Student: The target is the catalytic domain of a dual specificity phosphatase from Cellulomonas marina: MDGSLAPPRPSEEQFRSSDDETKGPTMANISRITDFLFTGGDLPVHLGTAAMLADLDDYRGEGITHVVDNRMECSDEGFFAKHAPDLVYVHNGQDDRGQRMPDAWFDRGVGAAMEALARSTEAVVLVHCHMGVDRGPSLAYAILLALGWDTLDAMRALRAARPIAAAHYSADALDWWLRFDGAAAAVRRREHRRLAEWHERHPLDVRHVVRRQRELEAAGLPLGA

The starting minibinder is: MTKKEKLLRFFELALSFLQEIAPQMSPEDYREALIRLVAFFKAFAPNFSEEEAKEIAEGMKKILEKYIGAYPELMKEAEEILDS

Predicted structure:
């Protein structure tokens, strides 16, 4: 088995310039990676309930059925219970301190994605965090790896979908996956070298990315552009 | 880890998650989700030899017993899918 529980490989469709004319397919701080998988940042609690409800409508418009929230620092459980009980909300909280990510976090996040996909061919999973830069994208990377994607193809698809996705914990995700898959030590070293070299060639300054997102948000402009 | 063992581990990860969210589900929704989960993982059996497929079914039954063995009607329904 090639590990494939997988839907088709992601579309390499890029957002077109016609979508750049002040409006993309969604205003929420989320990015579609595949037909069934999104990553991104959180609902805009700082802008109030009306803004949160508008973003929630964007989730529905994209067909999102499951929301996996990787923020340790807060939860939207009450908000979803009140305004979107039809969506499956999962609090998969994890600290974002640059630490090595625990296997249990990847196990639970991948388990949630597998359960969603098994439940319905219409399942669409959003895995998000606060800024949509590190935790959310790193878990999305783990899900793609588990679905049989190549180390670099998964990262390329993630970064193409969301150019600000630094995925700081992607090496932890790869390590989790390769150990889960029983890869030989030489394979593990090779794949980690491939990922590290890719990141060297495609660096992101996370502090700059976070600052720019906050500037765009304050100006009322689309995030993730 | 063999391909068979990997499939069983993924089944258990998904089932463990379903069990965690079960208290938030109606009994009817939980049952449907469980049945779909079993069917989804059973659908990979044709990718394996006949012998491996039997081992997968036995492994899935053991995993199911761990989580739902206290519910004989539900266990029977899941086993019927595995044996179909």
């Amino acid at each position: 088995m090639d590990g494939s529980l997988a839907p088709p490989r992601p579309s390499e469709e890029q957002f077109r310039s016609s979508d750049d004319e002040t409006k993309g397919p969604t205003m929420a701080n989320i990015s579609r990676i595949t037909d069934f998988l999104f990553t991104g940042g959180d609902l805009p609690v700082h802008l109030g309930t009306a803004a949160m409800l508008a973003d929630l409508d964007d989730y529905r418009g994209e067909g999102i059925t499951h929301v996996v929230d990787n923020r340790m620092e807060c939860s939207d459980e009450g908000f979803f219970a009140k305004h979107a009980p039809d969506l499956v909300y999962v609090h998969n909280g994890q600290d974002d301190r640059g630490q090595r990510m625990p296997d249990a976090w990847f196990d639970r996040g991948v388990g949630a994605a597998m359960e969603a996909l098994a439940r319905s061919t219409e399942a669409v999973v959003l895995v998000h965090c606060h800024m949509g830069v590190d935790r959310g994208p790193s878990l999305a990377y783990a899900i793609l790896l588990a679905l049989g994607w190549d180390t670099l193809d998964a990262m390329r698809a993630l970064r193409a979908a969301r150019p600000i996705a630094a995925a700081h914990y992607s090496a932890d995700a790869l390590d989790w996956w390769l150990r889960f898959d029983g890869a030989a030590a030489a394979v593990r070293r090779r794949e980690h070298r491939r990922l590290a070299e890719w990141h060297e060639r495609h660096p992101l300054d996370v502090r700059h990315v976070v600052r720019r997102q906050r500037e765009l948000e304050a100006a009322g402009l689309p995030l993730g552009a | 880890m063999t391909k068979k063992e990997k499939l069983l581990r993924f089944f258990e990860l998904a089932l463990s998650f379903l069990q965690e969210i079960a208290p938030q589900m109606s009994p009817e929704d939980y049952r449907e989700a469980l049945i779909r989960l079993v069917a989804f993982f059973k659908a990979f059996a044709p990718n394996f030899s006949e012998e491996e497929a039997k081992e997968i079914a036995e492994g899935m039954k053991k995993i199911l017993e761990k989580y739902i063995g206290a519910y004989p009607e539900l266990m029977k329904e899941a086993e019927e899918i595995l044996d179909s």

Tutor: Every structure and outcome here is a computed prediction, with no laboratory measurement behind it.

Student: What does F17R do to the binder?

Tutor: It is predicted to destabilize the complex greatly. F17, on the first helix, rests against target V90, G111, A112 and E115, whereas arginine yields no reliable pose. That largely nonpolar patch probably suits a ring better than a charge.

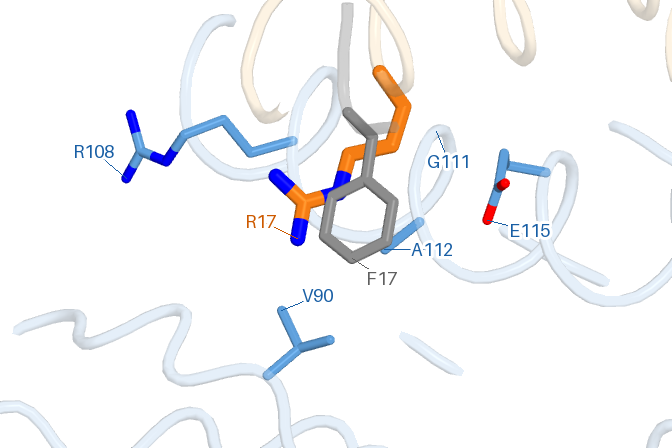
Binder mutation F17R near target V90, G111, A112 and E115, with the old side chain gray, the new one orange and target residues blue. Only one of the repeated predictions is pictured each time, with dashes for its possible hydrogen bonds; the text follows the consensus of the predictions, so the two can differ.

Student: How about L7F with R9K?

Tutor: The calculation disfavors the pair. On the first helix, L7 only grazes target L5, and F7 makes no lasting contact. K9 still touches target F180 but lacks arginine's salt bridge to D107, which may contribute.

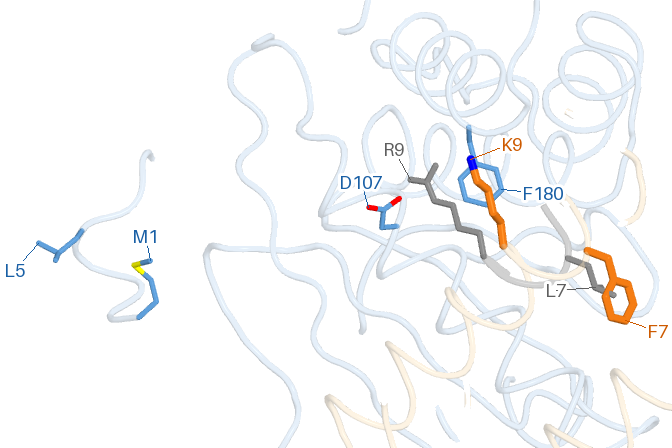
R9K and L7F beside target L5, D107 and F180.

Student: And F10Y with A33S?

Tutor: They are strongly disfavored, and no dependable pose emerges. F10 normally nestles among target M114, A146, W177 and F180, where a hydroxyl may be hard to bury. A33, on the second helix, only brushes target E115 and R119, but either mutation could be responsible.

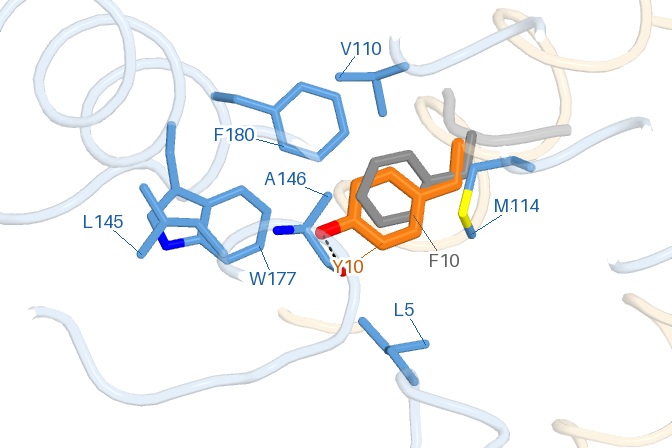
F10Y among target M114, A146, W177 and F180.

Student: What if F17H is paired with A33W?

Tutor: The predicted destabilization is large, with the binder's placement uncertain. Histidine brings a smaller, more polar ring to the target's V90 patch, while tryptophan may crowd the space by E115 and R119.

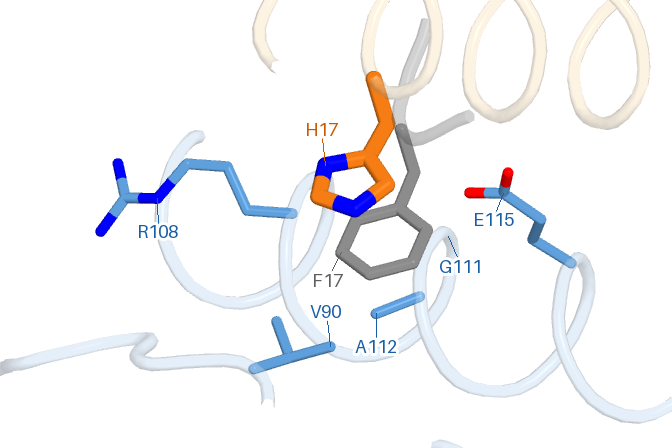
F17H near target V90, G111, A112 and E115.

Student: What about E20D with Q24R?

Tutor: This candidate is predicted to stabilize the complex and becomes the current lead. Along the first helix, the shorter D20 keeps the salt bridge to target R108 but loses its packing there. R24 forms a salt bridge with target E77, where glutamine had no stable contact. Binder M1 also gains a backbone hydrogen bond to target D181. The added charge pair may help, though neither mutation is tested alone.

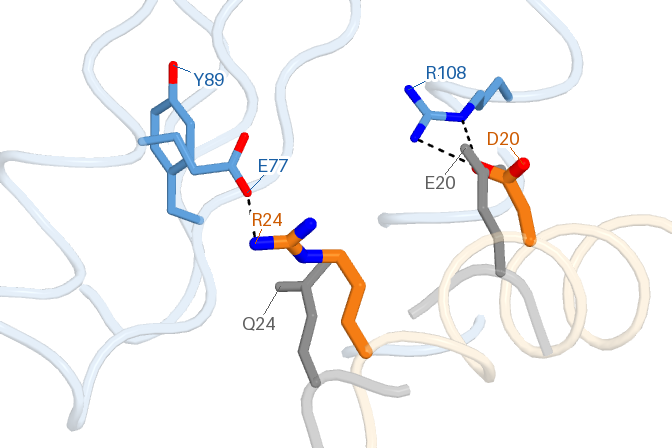
E20D and Q24R with target E77 and R108.

Student: Suppose that lead takes L13D and L18V.

Tutor: The calculation strongly disfavors them and cannot settle on a pose. In the lead's first helix, L13 lies against target D107 and F180, and L18 against E115. Aspartate would put a negative charge beside D107, and valine may fall short of E115.

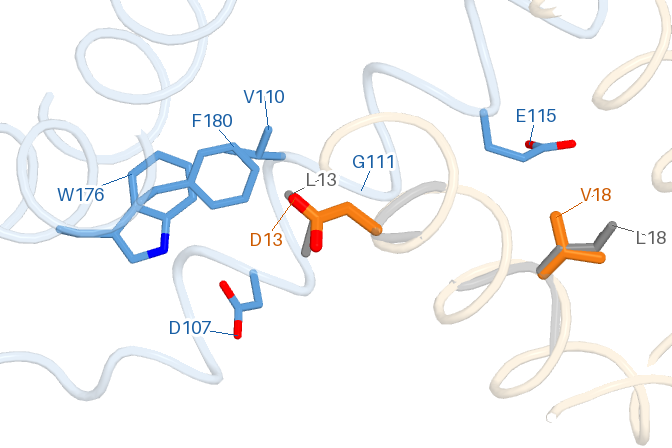
L13D and L18V overlaid on the earlier pose, near target D107, E115 and F180.

Student: What does A33R do alone?

Tutor: It is predicted to destabilize the complex severely, leaving no trustworthy pose. Alanine makes little contact with target E115 and R119, so I infer that this spot has little room, and R119 could also repel arginine.

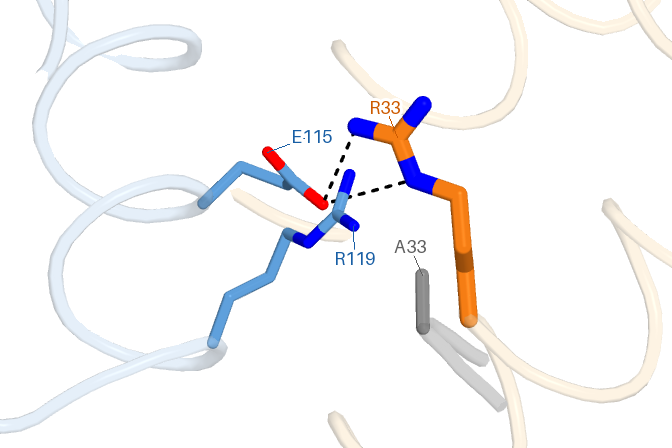
A33R beside target E115 and R119.

Student: How do A14V and D20E fare?

Tutor: They are heavily disfavored. V14, on the first helix, touches target M114 and E115 just as alanine does, and E20 regains packing against R108. Elsewhere, binder M1 loses its hydrogen bond to target D181, and binder F40 leaves target L117. Branched valine might nudge the helix, but the contacts do not establish that.

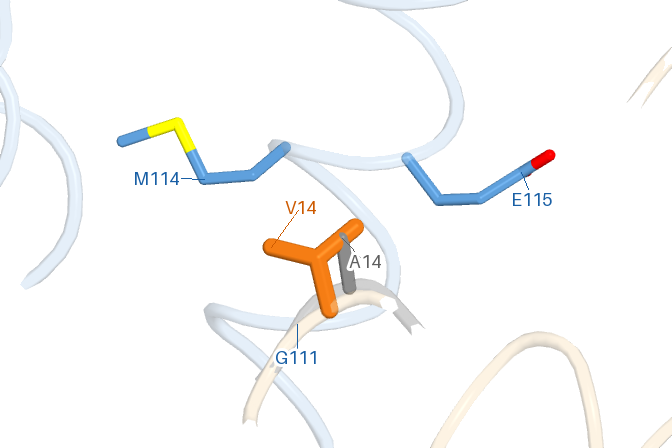
A14V against target G111, M114 and E115.

Student: And F17Y?

Tutor: The calculation strongly disfavors it, with no credible pose. Only a hydroxyl is added, which suggests that the target surface around V90, G111 and A112 accommodates neither extra length nor polarity well.

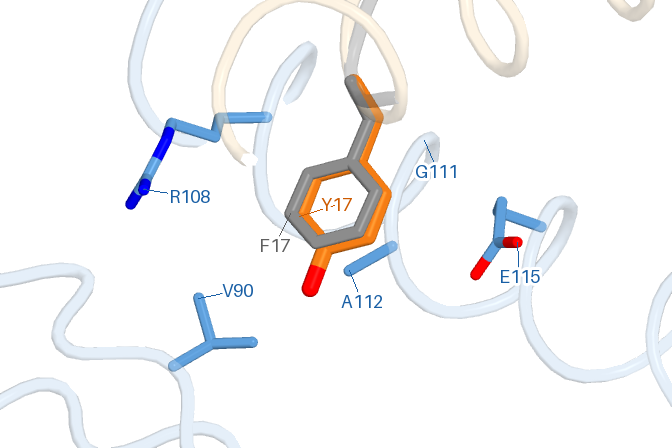
F17Y overlaid on the earlier pose, near target V90, G111, A112 and E115.

Student: What happens with F10V and A33T?

Tutor: Together they are predicted to destabilize the complex greatly. V10 still touches target M114 and A146 but loses W177 and F180, perhaps because it is too short. T33 gains a hydrogen bond to target R119, yet binder R36 loses its packing there, and binder K6 loses its salt bridge to target D181.

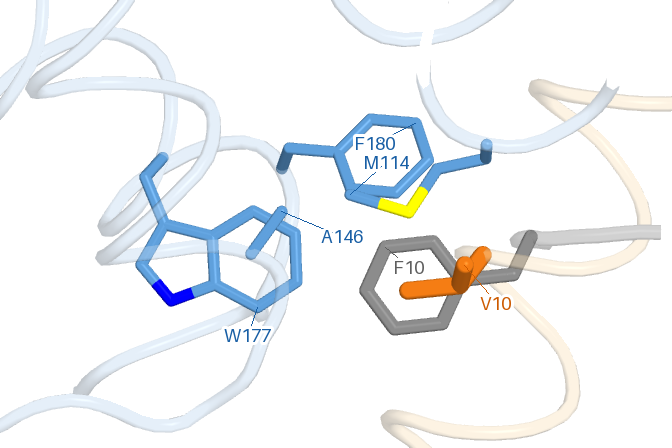
F10V among target M114, A146, W177 and F180.

Student: What about K6R with D20E?

Tutor: This candidate is strongly disfavored. R6, early in the first helix, keeps lysine's contact with target W177 and salt bridge to D181, and adds L5. E20 packs against target R108 again, while binder F44 loses target M1. These contacts do not explain so large a setback.

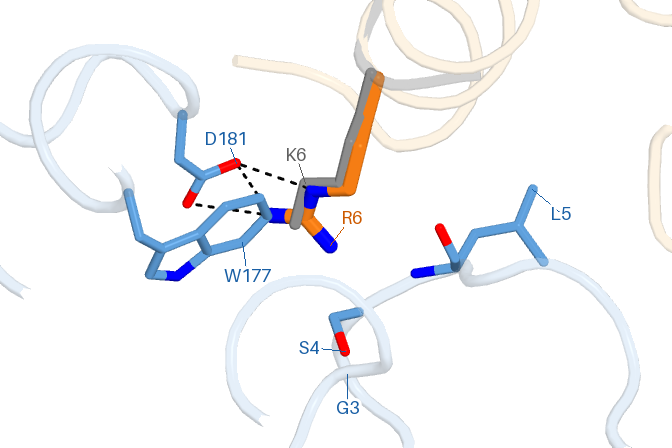
R6 from the K6R mutation, with target L5, W177 and D181.

Student: And L13K with L37R?

Tutor: A large destabilization is predicted, and the pose becomes unreliable. L13 covers target F180 and D107, while L37, on the second helix, meets target A118. Both mutations put charge against nonpolar surface, which may outweigh any attraction between lysine and D107.

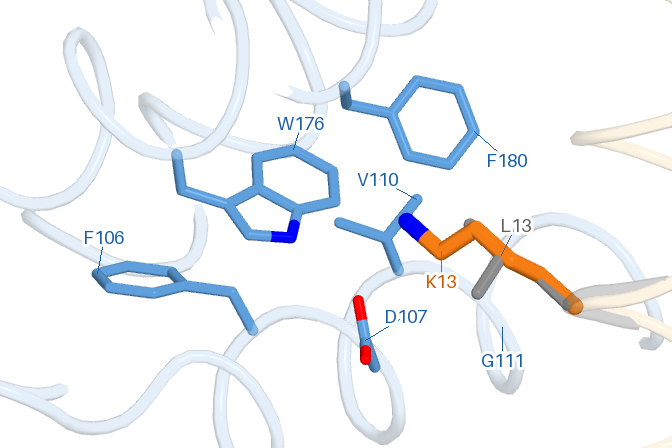
L13K overlaid on the earlier pose, near target D107, W176 and F180.

Student: How does M1T with R9L turn out?

Tutor: It is heavily disfavored, with no convincing pose. In the lead, the binder's terminal M1 packs against target D181 and bonds to its backbone, while R9 leans on F180. Both replacements are shorter and may lose that reach, but their effects cannot be separated.

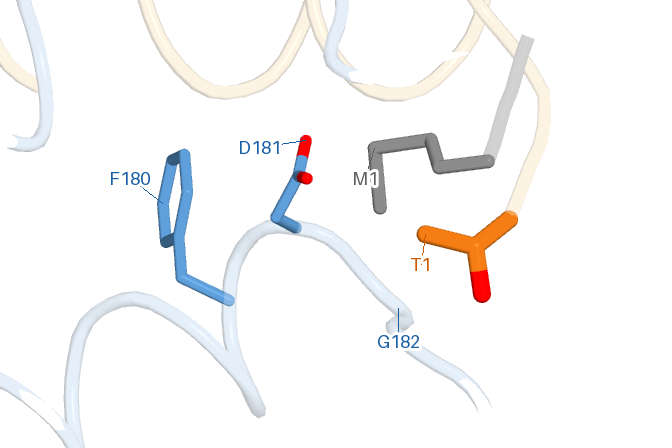
Binder M1T near target F180, D181 and G182.

Student: What does F40Y do?

Tutor: The calculation favors it, making this the current lead. On the second helix, Y40 keeps target A118 but drops L117, and binder M1 loses its hydrogen bond to target D181. The hydroxyl may suit a partly exposed site, though the contacts offer no clear reason for the gain.

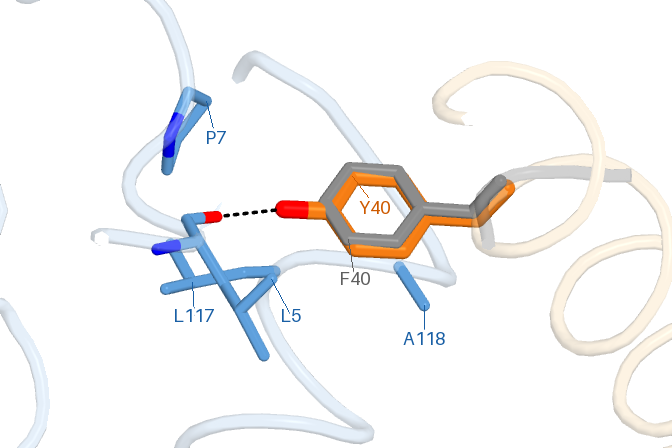
F40Y near target P7, L117 and A118.

Student: What about F10L with F17Q?

Tutor: They are predicted to destabilize the complex. L10 retains only target F180, and Q17 keeps R108, G111 and A112 but loses V90 and E115. Binder D20 also loses its salt bridge to target R108. Thinner packing at both sites is a plausible cause.

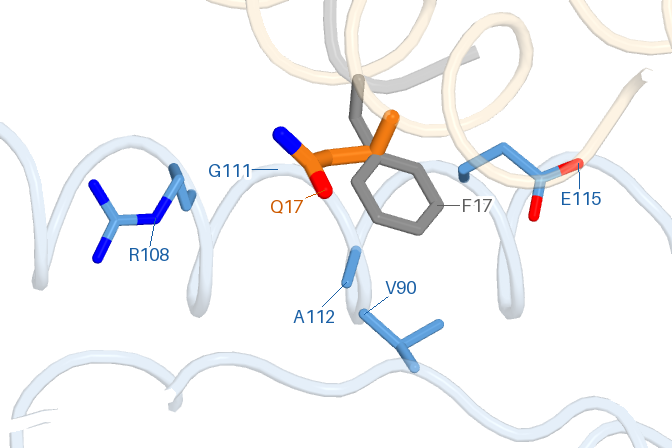
F17Q near target V90, R108, G111, A112 and E115.

Student: And F10L with D20E?

Tutor: This pair is favored and becomes the current lead. L10 touches target W177 and F180, giving up M114 and A146. E20 both packs against target R108 and forms the salt bridge, although binder R24 loses its bridge to target E77. Since D20E also appears in disfavored candidates, neither mutation earns sole credit, but leucine looks acceptable when F17 remains.

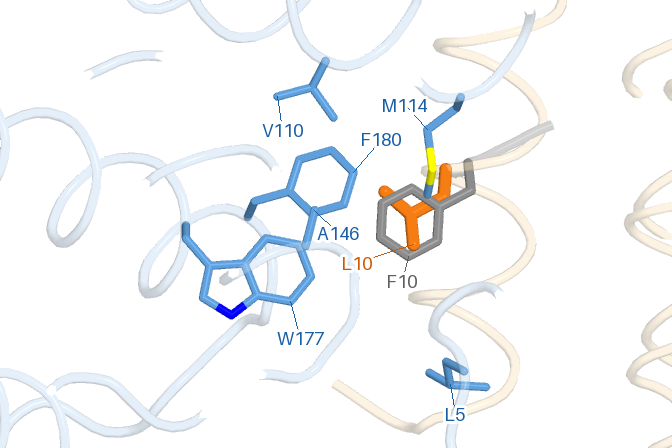
F10L among target M114, A146, W177 and F180.

Student: Which design is best overall?

Tutor: That one, which the calculation favors far above the start, with a confidently modelled interface. It carries F10L, Q24R and F40Y, with position 20 back to glutamate: MTKKEKLLRLFELALSFLQEIAPRMSPEDYREALIRLVAYFKAFAPNFSEEEAKEIAEGMKKILEKYIGAYPELMKEAEEILDS

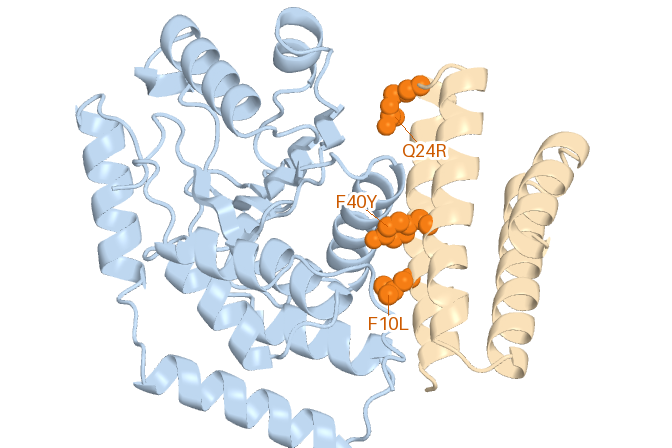
The final complex, with the target pale blue, the binder pale orange and side chains that differ from the start as orange spheres.

Student: So what does this target want from a binder?

Tutor: The predictions favor a first helix with a nonpolar core: F17 over the target's V90, G111 and A112, leucine or phenylalanine at 10 against W177 and F180, L13 on F180, and a small A14 by M114. Long charged side chains flank it, with binder K6 pairing with target D181, R9 leaning on F180 and E20 pairing with R108. Binder R24 is carried along, though its role is uncertain. On the second helix, they favor L37 and Y40 by target A118, and alanine at 33.

They argue most clearly against arginine or tyrosine at binder position 17 and arginine at 33. Charges at 13 or 37, and valine at 10 or 14, also look unwise, although that evidence comes only from paired mutations.